# Substitutions in a minibinder against a HigA family antidote protein

The starting design is an 85-residue, largely helical minibinder that lays its first helix against the target, a HigA family addiction module antidote protein from Bacteroidota. All structures and binding effects described here are computed, and none has been measured.

Target sequence: MSTYKVIGNDGRELRPAFPTHPGEVLEMELEARELKKSSFAMDLRMYPSHFSDILKGRRGISAAIALKLEKALGIDAAFWLRMQMDYDLAIERQKLVEA

Starting design: SKERLLKLLRLLRFLEELKGRGIPVYSERVVQLTQEVFGMSEEEARELLEEAAKIGGFGIPQNAPDIDEETFQELKEMFEKIAKQ

Predicted structure:
Amino acid sequence: MSTYKVIGNDGRELRPAFPTHPGEVLEMELEARELKKSSFAMDLRMYPSHFSDILKGRRGISAAIALKLEKALGIDAAFWLRMQMDYDLAIERQKLVEA
Amino acid sequence: SKERLLKLLRLLRFLEELKGRGIPVYSERVVQLTQEVFGMSEEEARELLEEAAKIGGFGIPQNAPDIDEETFQELKEMFEKIAKQ
């Protein structure tokens, strides 16, 4: 599955970390661009509570939302969807191990 | 810092693009690209790469085939476009 290895500071291969929900990356992007969460949600024509759920990882990024983000931020919808897919799969795989 | 956060996010987007295209790029080449695109030291680039890979939940190949100079420049141009956003 993985075609990549990450080398840590001591030269040893790092195990892949549990992937980050794309909402956290979105929050980082807003911070880096100095965009306010409530104003940005309004620009997307989205209730602030729904947007907050996305940023907190309680709600996933759908294809529709990913396209809105692409238009607003210039970041391809595929970027958001790949991160969401990786997160969703990681969650489900963890359930299989813990079961 | 804000500048480092932007560089981290741009590197993450580049890595996700490589993953989406199925392009295995040797980790030393990714470090080199990061140095050239952002004008940072090797140590800084390695740290940034480690952080971005942790966020994306993936590893960067140590044993992928090397790339020729033409391919390297194409990847650099892609990364530079991302970095301008």
């Amino acid at each position: 599955m993985s075609t990549y290895k990450v080398i840590g500071n001591d030269g040893r291969e790092l195990r892949p970390a549990f992937p980050t929900h794309p909402g956290e990356v979105l929050e980082m992007e807003l911070e880096a661009r100095e965009l306010k969460k409530s104003s940005f949600a309004m620009d997307l024509r989205m209730y602030p509570s729904h947007f907050s759920d996305i940023l907190k990882g309680r709600r996933g990024i759908s294809a529709a939302i990913a396209l809105k983000l692409e238009k607003a931020l210039g970041i391809d919808a595929a970027f958001w969807l790949r991160m969401q897919m990786d997160y969703d799969l990681a969650i489900e795989r963890q359930k299989l191990v813990e079961a | 810092s804000k500048e480092r956060l932007l560089k981290l996010l741009r590197l993450l987007r580049f890595l996700e693009e490589l993953k989406g295209r199925g392009i295995p790029v040797y980790s030393e080449r990714v470090v080199q690209l990061t140095q050239e695109v952002f004008g940072m030291s090797e140590e800084e680039a390695r740290e940034l790469l480690e952080e971005a890979a942790k966020i994306g939940g993936f590893g960067i190949p140590q044993n992928a085939p090397d790339i020729d100079e033409e391919t390297f420049q194409e990847l650099k141009e892609m990364f530079e476009k991302i970095a301008k956003q």

On helix 1, binder L5, L6 and L9 cover the target helix bearing M28 and A32, while L12, R13 and E16 meet target F79. Binder R10, E17 and K19 form salt bridges with target E29, R82 and D86, respectively. On helix 3, binder I55 hydrogen bonds to target T20. This design serves as the initial running best.

## Trial 1: K to Y at position 2

The change from K to Y at position 2 is predicted to hurt binding. In helix 1, the lysine rests against target E34, whereas the tyrosine also reaches E31 and A32. The wider contact may not compensate for losing a positive charge beside two glutamates.

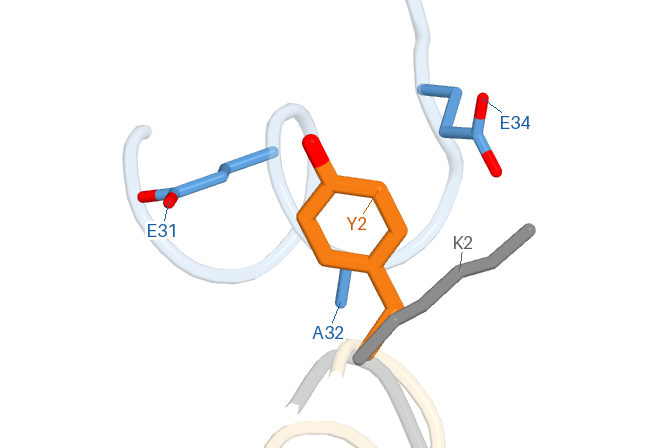
K to Y at position 2 beside target E31, A32 and E34, with the old side chain in gray, the new one in orange and target residues in blue. Throughout, dashed lines are the polar contacts of just the one model drawn; the description keeps to bonds found in a majority of the models.

## Trial 2: L to D at position 12

Relative to the running best, L to D at position 12 greatly weakens the predicted association. This helix 1 leucine sits against target V25, F79 and M83, and the aspartate variant cannot be placed reliably on the target. Burying a carboxylate among these nonpolar groups would probably be costly.

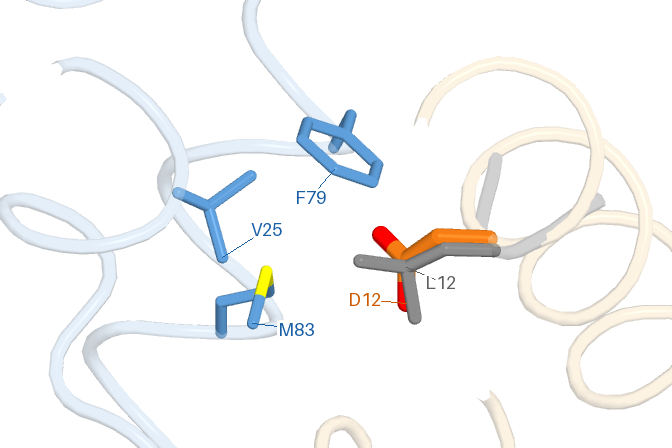
L to D at position 12, with the variant overlaid on the earlier pose, near target V25, F79 and M83.

## Trial 3: K to S at position 84

Our model suggests that K to S at position 84 has little effect on recognition of the target. Neither side chain makes a lasting target contact from this site in helix 4, which probably explains the tolerance.

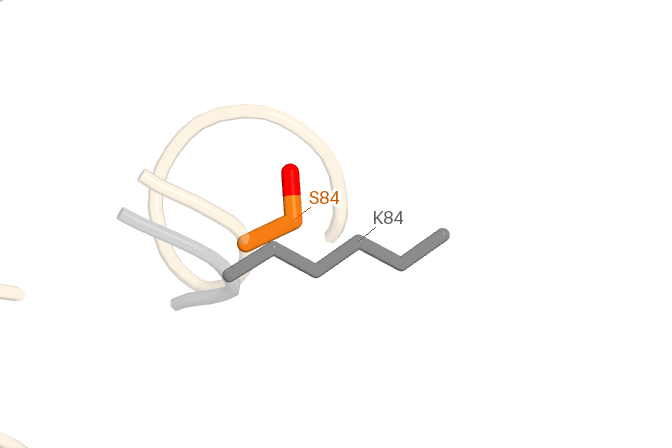
K to S at position 84, with no target residue near enough to be drawn.

## Trial 4: L to M at position 12

The substitution of L to M at position 12 is predicted to hurt binding severely. Methionine keeps the leucine's contact with target V25 but loses F79 and M83. Since both methionine and aspartate fare badly, the site appears to need leucine's branched shape as well as its nonpolar character.

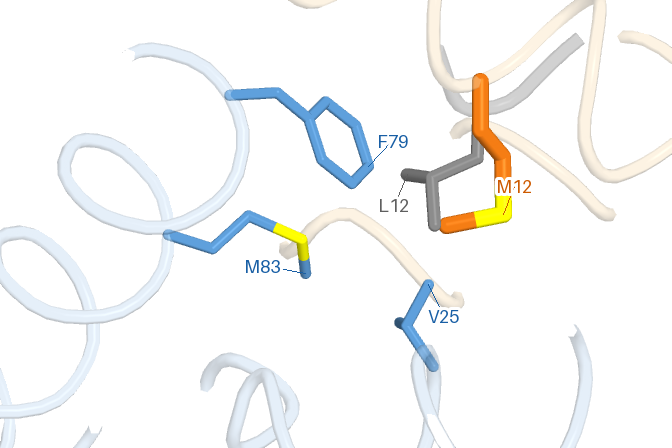
L to M at position 12, with target V25, F79 and M83.

## Trial 5: E to M at position 16

Compared with the running best, E to M at position 16 strengthens the modelled association. The glutamate in helix 1 contacts target F79 and makes a backbone hydrogen bond with R82, but lies near the similarly charged D86. Methionine gives up that bond and nestles against F79, R82 and M83 as the pose shifts. Relief of repulsion and added nonpolar contact plausibly both contribute. M16 is carried forward.

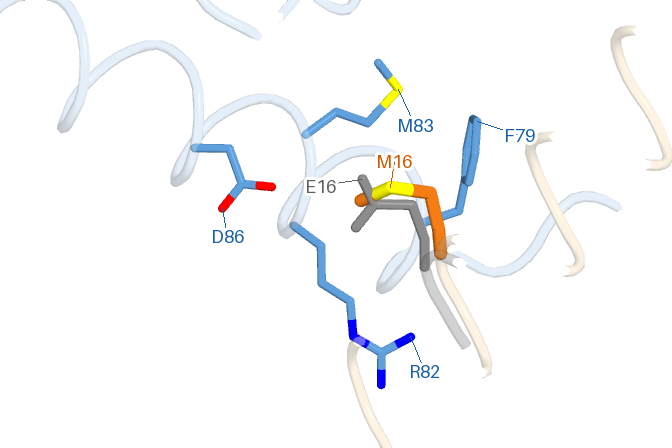
E to M at position 16, with target F79, R82, M83 and D86.

## Trial 6: R to I at position 13

The model suggests that R to I at position 13 enhances recognition of the target. Both residues lie against target I75 and F79 from helix 1, but arginine also brings a positive charge close to target R33. Isoleucine probably suits this surface because it covers the same nonpolar residues without the repulsion. I13 joins M16 in the running best.

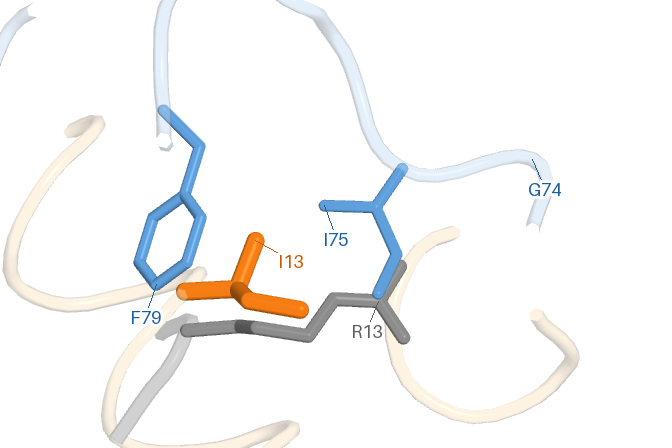
R to I at position 13, with target G74, I75 and F79.

## Trial 7: L to M at position 6 and E to R at position 17

Together, L to M at position 6 and E to R at position 17 are predicted to be roughly neutral for binding. Both sites are in helix 1. M6 keeps the leucine's contact with target A32, and the charge reversal at 17 trades a salt bridge with target R82 for one with D76. Binder I55 also loses its packing against target T20. One salt bridge may stand in for the other, although opposing effects could be hidden in the pair. Neither substitution is retained.

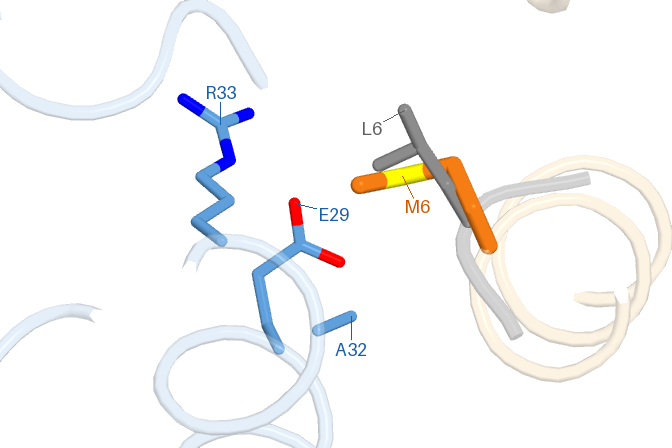
L to M at position 6, with target E29, A32 and R33.

## Trial 8: G to K at position 57

Against the running best, G to K at position 57 weakens the computed association. The loop glycine only grazes target A17, F18 and P19, while lysine presses against all three. Nearby, binder I55 gains contact with target M28 but loses its packing and backbone-to-backbone hydrogen bond with T20. The larger side chain may displace this segment, at a cost that exceeds the new contacts.

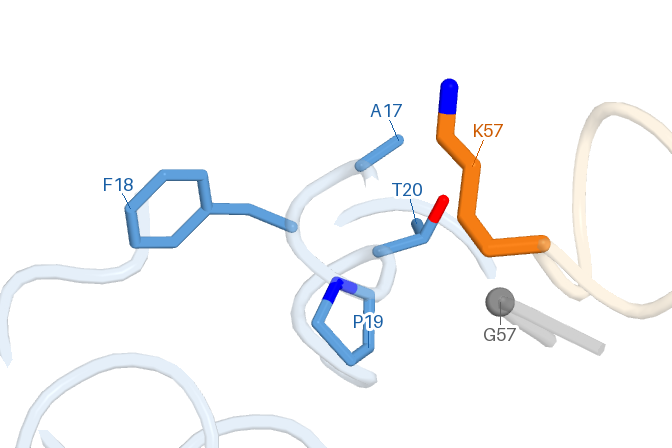
G to K at position 57, with target A17, F18, P19 and T20.

## Trial 9: F to I at position 58 and Q to S at position 62

Our model indicates that F to I at position 58 with Q to S at position 62 enhances recognition. Neither original loop residue holds a persistent target contact in the running best. I58 now brushes target Y4, V6 and P16, S62 brushes I7 and E13, and binder E50 regains contact with target L14. Smaller side chains may let the loop settle against the target's N-terminal region, but the gain cannot be assigned to either one. Both are carried forward.

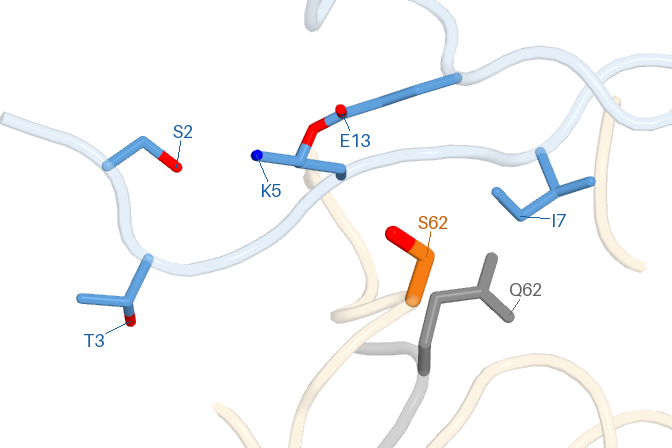
Q to S at position 62, with target S2, T3, K5, I7 and E13.

## Trial 10: L to Y at position 18 and E to N at position 50

The combination of L to Y at position 18 and E to N at position 50 is predicted to hurt binding greatly. Position 18, in helix 1, has no lasting target contact with either residue. In helix 3, E50 rests on target L14, whereas N50 only skims V6 and I7. These modest differences hardly explain so large a loss; tyrosine might also disturb the binder's own packing.

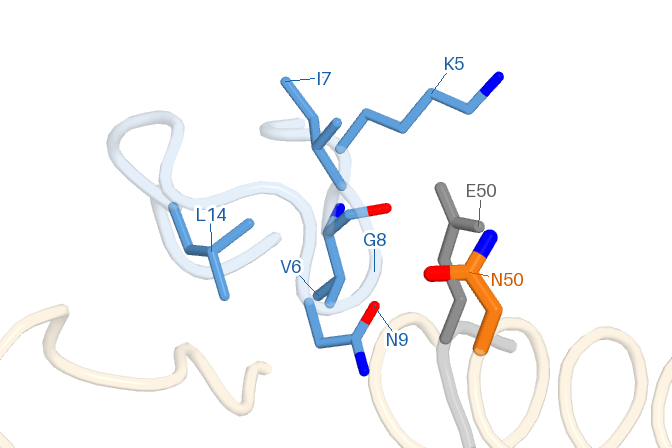
E to N at position 50, with target K5, V6, I7, G8, N9 and L14.

## Trial 11: I to R at position 13

Relative to the running best, I to R at position 13 weakens the predicted association. The restored arginine still meets target I75 and F79 but again approaches R33, and binder Q85 loses a hydrogen bond to the backbone of target G74. This reversal agrees with trial 6 and supports charge repulsion as the explanation. I13 stays.

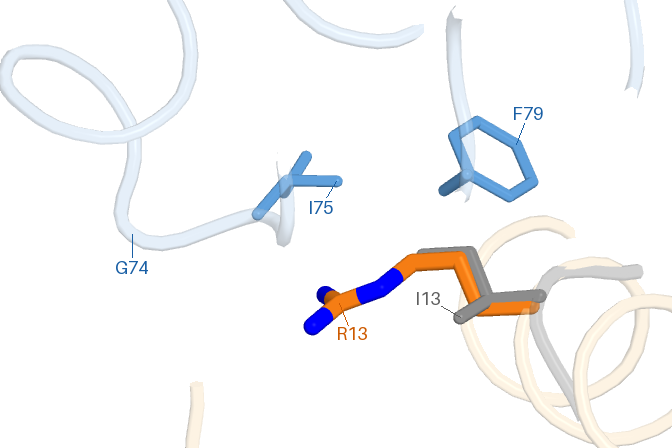
I to R at position 13, with target G74, I75 and F79.

## Trial 12: L to M at position 5 and Q to N at position 85

The model suggests that L to M at position 5 with Q to N at position 85 leaves recognition essentially unchanged. In helix 1, M5 covers target M28 and A32 as leucine does. At the C terminus, Q85 hydrogen bonds to the backbone of target G74, while N85 bonds to both L73 and G74 and rests against the latter. Binder K2 gains contact with target A32, and binder E50 loses target L14. These conservative substitutions seem to preserve the local chemistry, and neither is adopted.

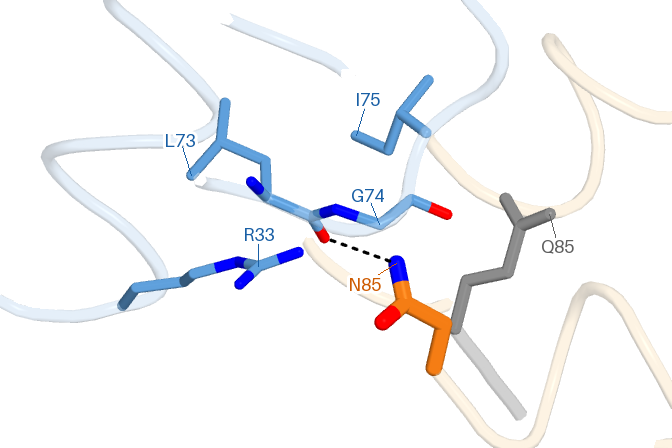
Q to N at position 85, with target R33, L73, G74 and I75.

## Trial 13: R to G at position 10 and I to V at position 23

The paired change of R to G at position 10 and I to V at position 23 is expected to hurt binding. Glycine removes the salt bridge with target E29, along with the unfavorable proximity to R33, and may destabilize helix 1. Loop position 23 makes no sustained target contact either way. The lost arginine is a plausible cause, though it is not tested alone.

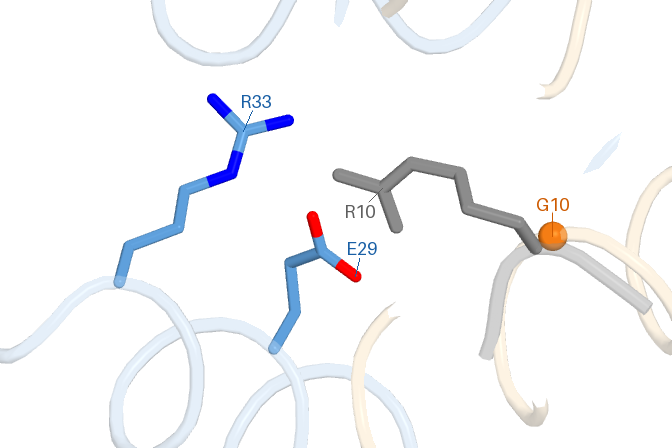
R to G at position 10, with target E29 and R33.

## Trial 14: G to S at position 20

Compared with the running best, G to S at position 20 scarcely alters the modelled association. Serine firms up the glycine's faint contact between helix 1 and target R82, and binder E17 is no longer close to the like charge of target D76. However, binder E50 and Q85 lose their contacts with target L14 and G74, respectively. Small gains and losses may cancel, and G20 stays.

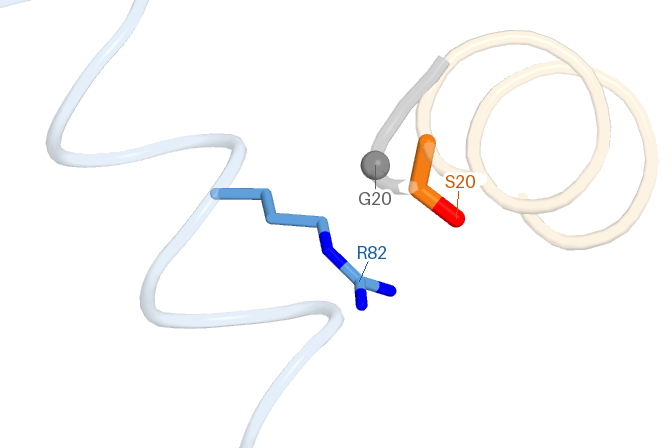
G to S at position 20, with target R82.

## Trial 15: P to Y at position 24 and I to A at position 58

Our model suggests that P to Y at position 24 with I to A at position 58 hinders recognition. Neither residue at loop position 24 engages the target consistently, and A58 loses the isoleucine's light contacts with target Y4, V6 and P16. Either that loss or the removal of a loop-stiffening proline could be responsible.

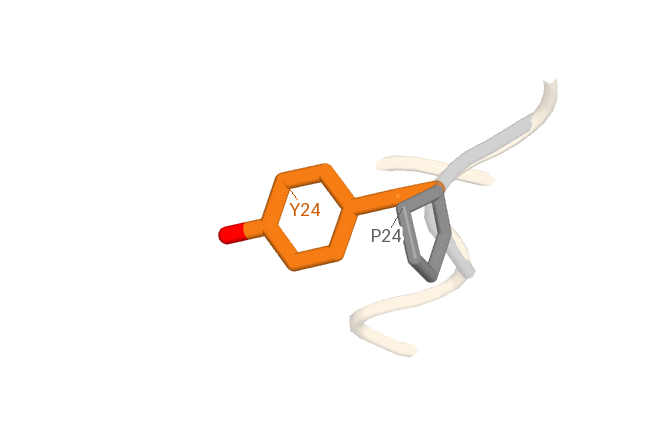
P to Y at position 24, with the old binder overlaid on the new pose and no target residue near enough to be drawn.

## Trial 16: S to K at position 27

The change from S to K at position 27 is predicted to be about neutral for binding. The serine in helix 2 touches target I7, whereas lysine has no regular partner on the target. That contact apparently contributes little, and S27 stays.

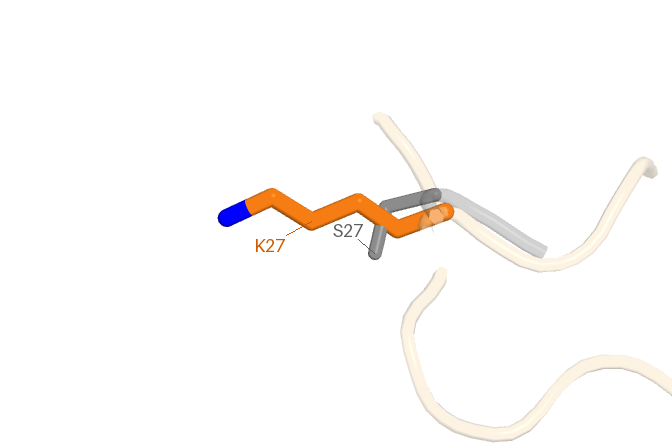
S to K at position 27, with the old binder overlaid on the new pose and no target residue close enough to show.

## Trial 17: L to R at position 9 and P to A at position 24

Relative to the running best, L to R at position 9 with P to A at position 24 greatly weakens the predicted association. L9 lies against target M28 and E29. Arginine leaves M28, reaches I75 and forms a salt bridge with E29, but comes close to R33. Position 24 still lacks a stable target contact.

The pose shifts, with binder K2, L8 and L12 gaining contacts to target A32, M28 and M83, respectively. Meanwhile, binder L5 loses target M28, and binder R10 moves away from both E29 and R33. R9 thus seems to sacrifice nonpolar packing merely to take over an existing salt bridge, although the proline substitution may share responsibility.

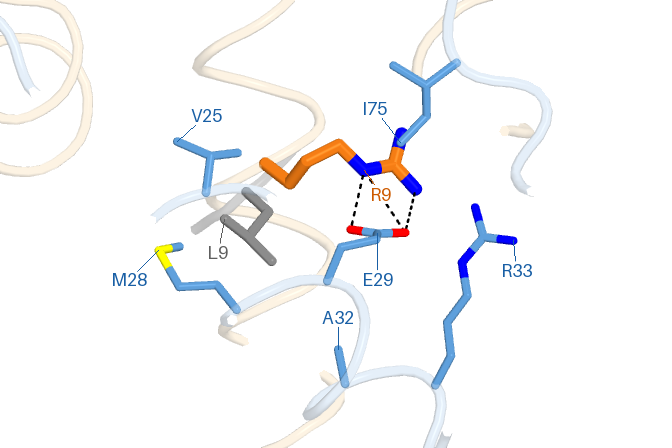
L to R at position 9, with target V25, M28, E29, A32, R33 and I75.

## The resulting design

The overall best comes from trial 9 and carries R to I at position 13, E to M at position 16, F to I at position 58 and Q to S at position 62. Its interface is modelled with confidence, and its predicted binding is far better than that of the starting design.

Final design: SKERLLKLLRLLIFLMELKGRGIPVYSERVVQLTQEVFGMSEEEARELLEEAAKIGGIGIPSNAPDIDEETFQELKEMFEKIAKQ

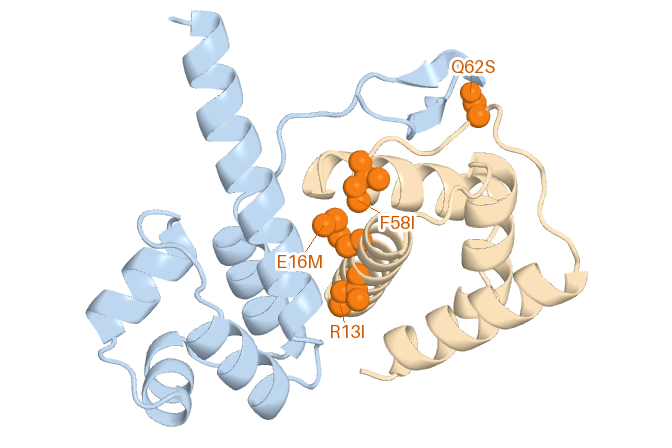
The whole final complex, with the target in pale blue, the binder in pale orange and side chains that differ from the start as orange spheres.

## What this target wants from a binder

The predictions favor a nonpolar face on binder helix 1. Leucine at position 12 meets target V25 and F79, isoleucine at 13 covers I75 and F79, and methionine at 16 spans F79, R82 and M83. Leucine at 9 lies on target M28, while positions 5 and 6 appear to accept leucine or methionine, judging from paired substitutions.

Around this face, the predictions favor keeping binder K2 and probably R10 opposite target E34 and E29. Position 17 can pair with target R82 or D76, depending on its charge. Further along, they favor the backbone hydrogen bond between binder I55 and target T20, glycine over lysine at 57, and I58 together with S62.

They disfavor aspartate or methionine at position 12, arginine at 13 near target R33, glutamate at 16 near target D86, and probably arginine at 9. They also disfavor extra contacts gained at the expense of a well-placed charge or backbone hydrogen bond.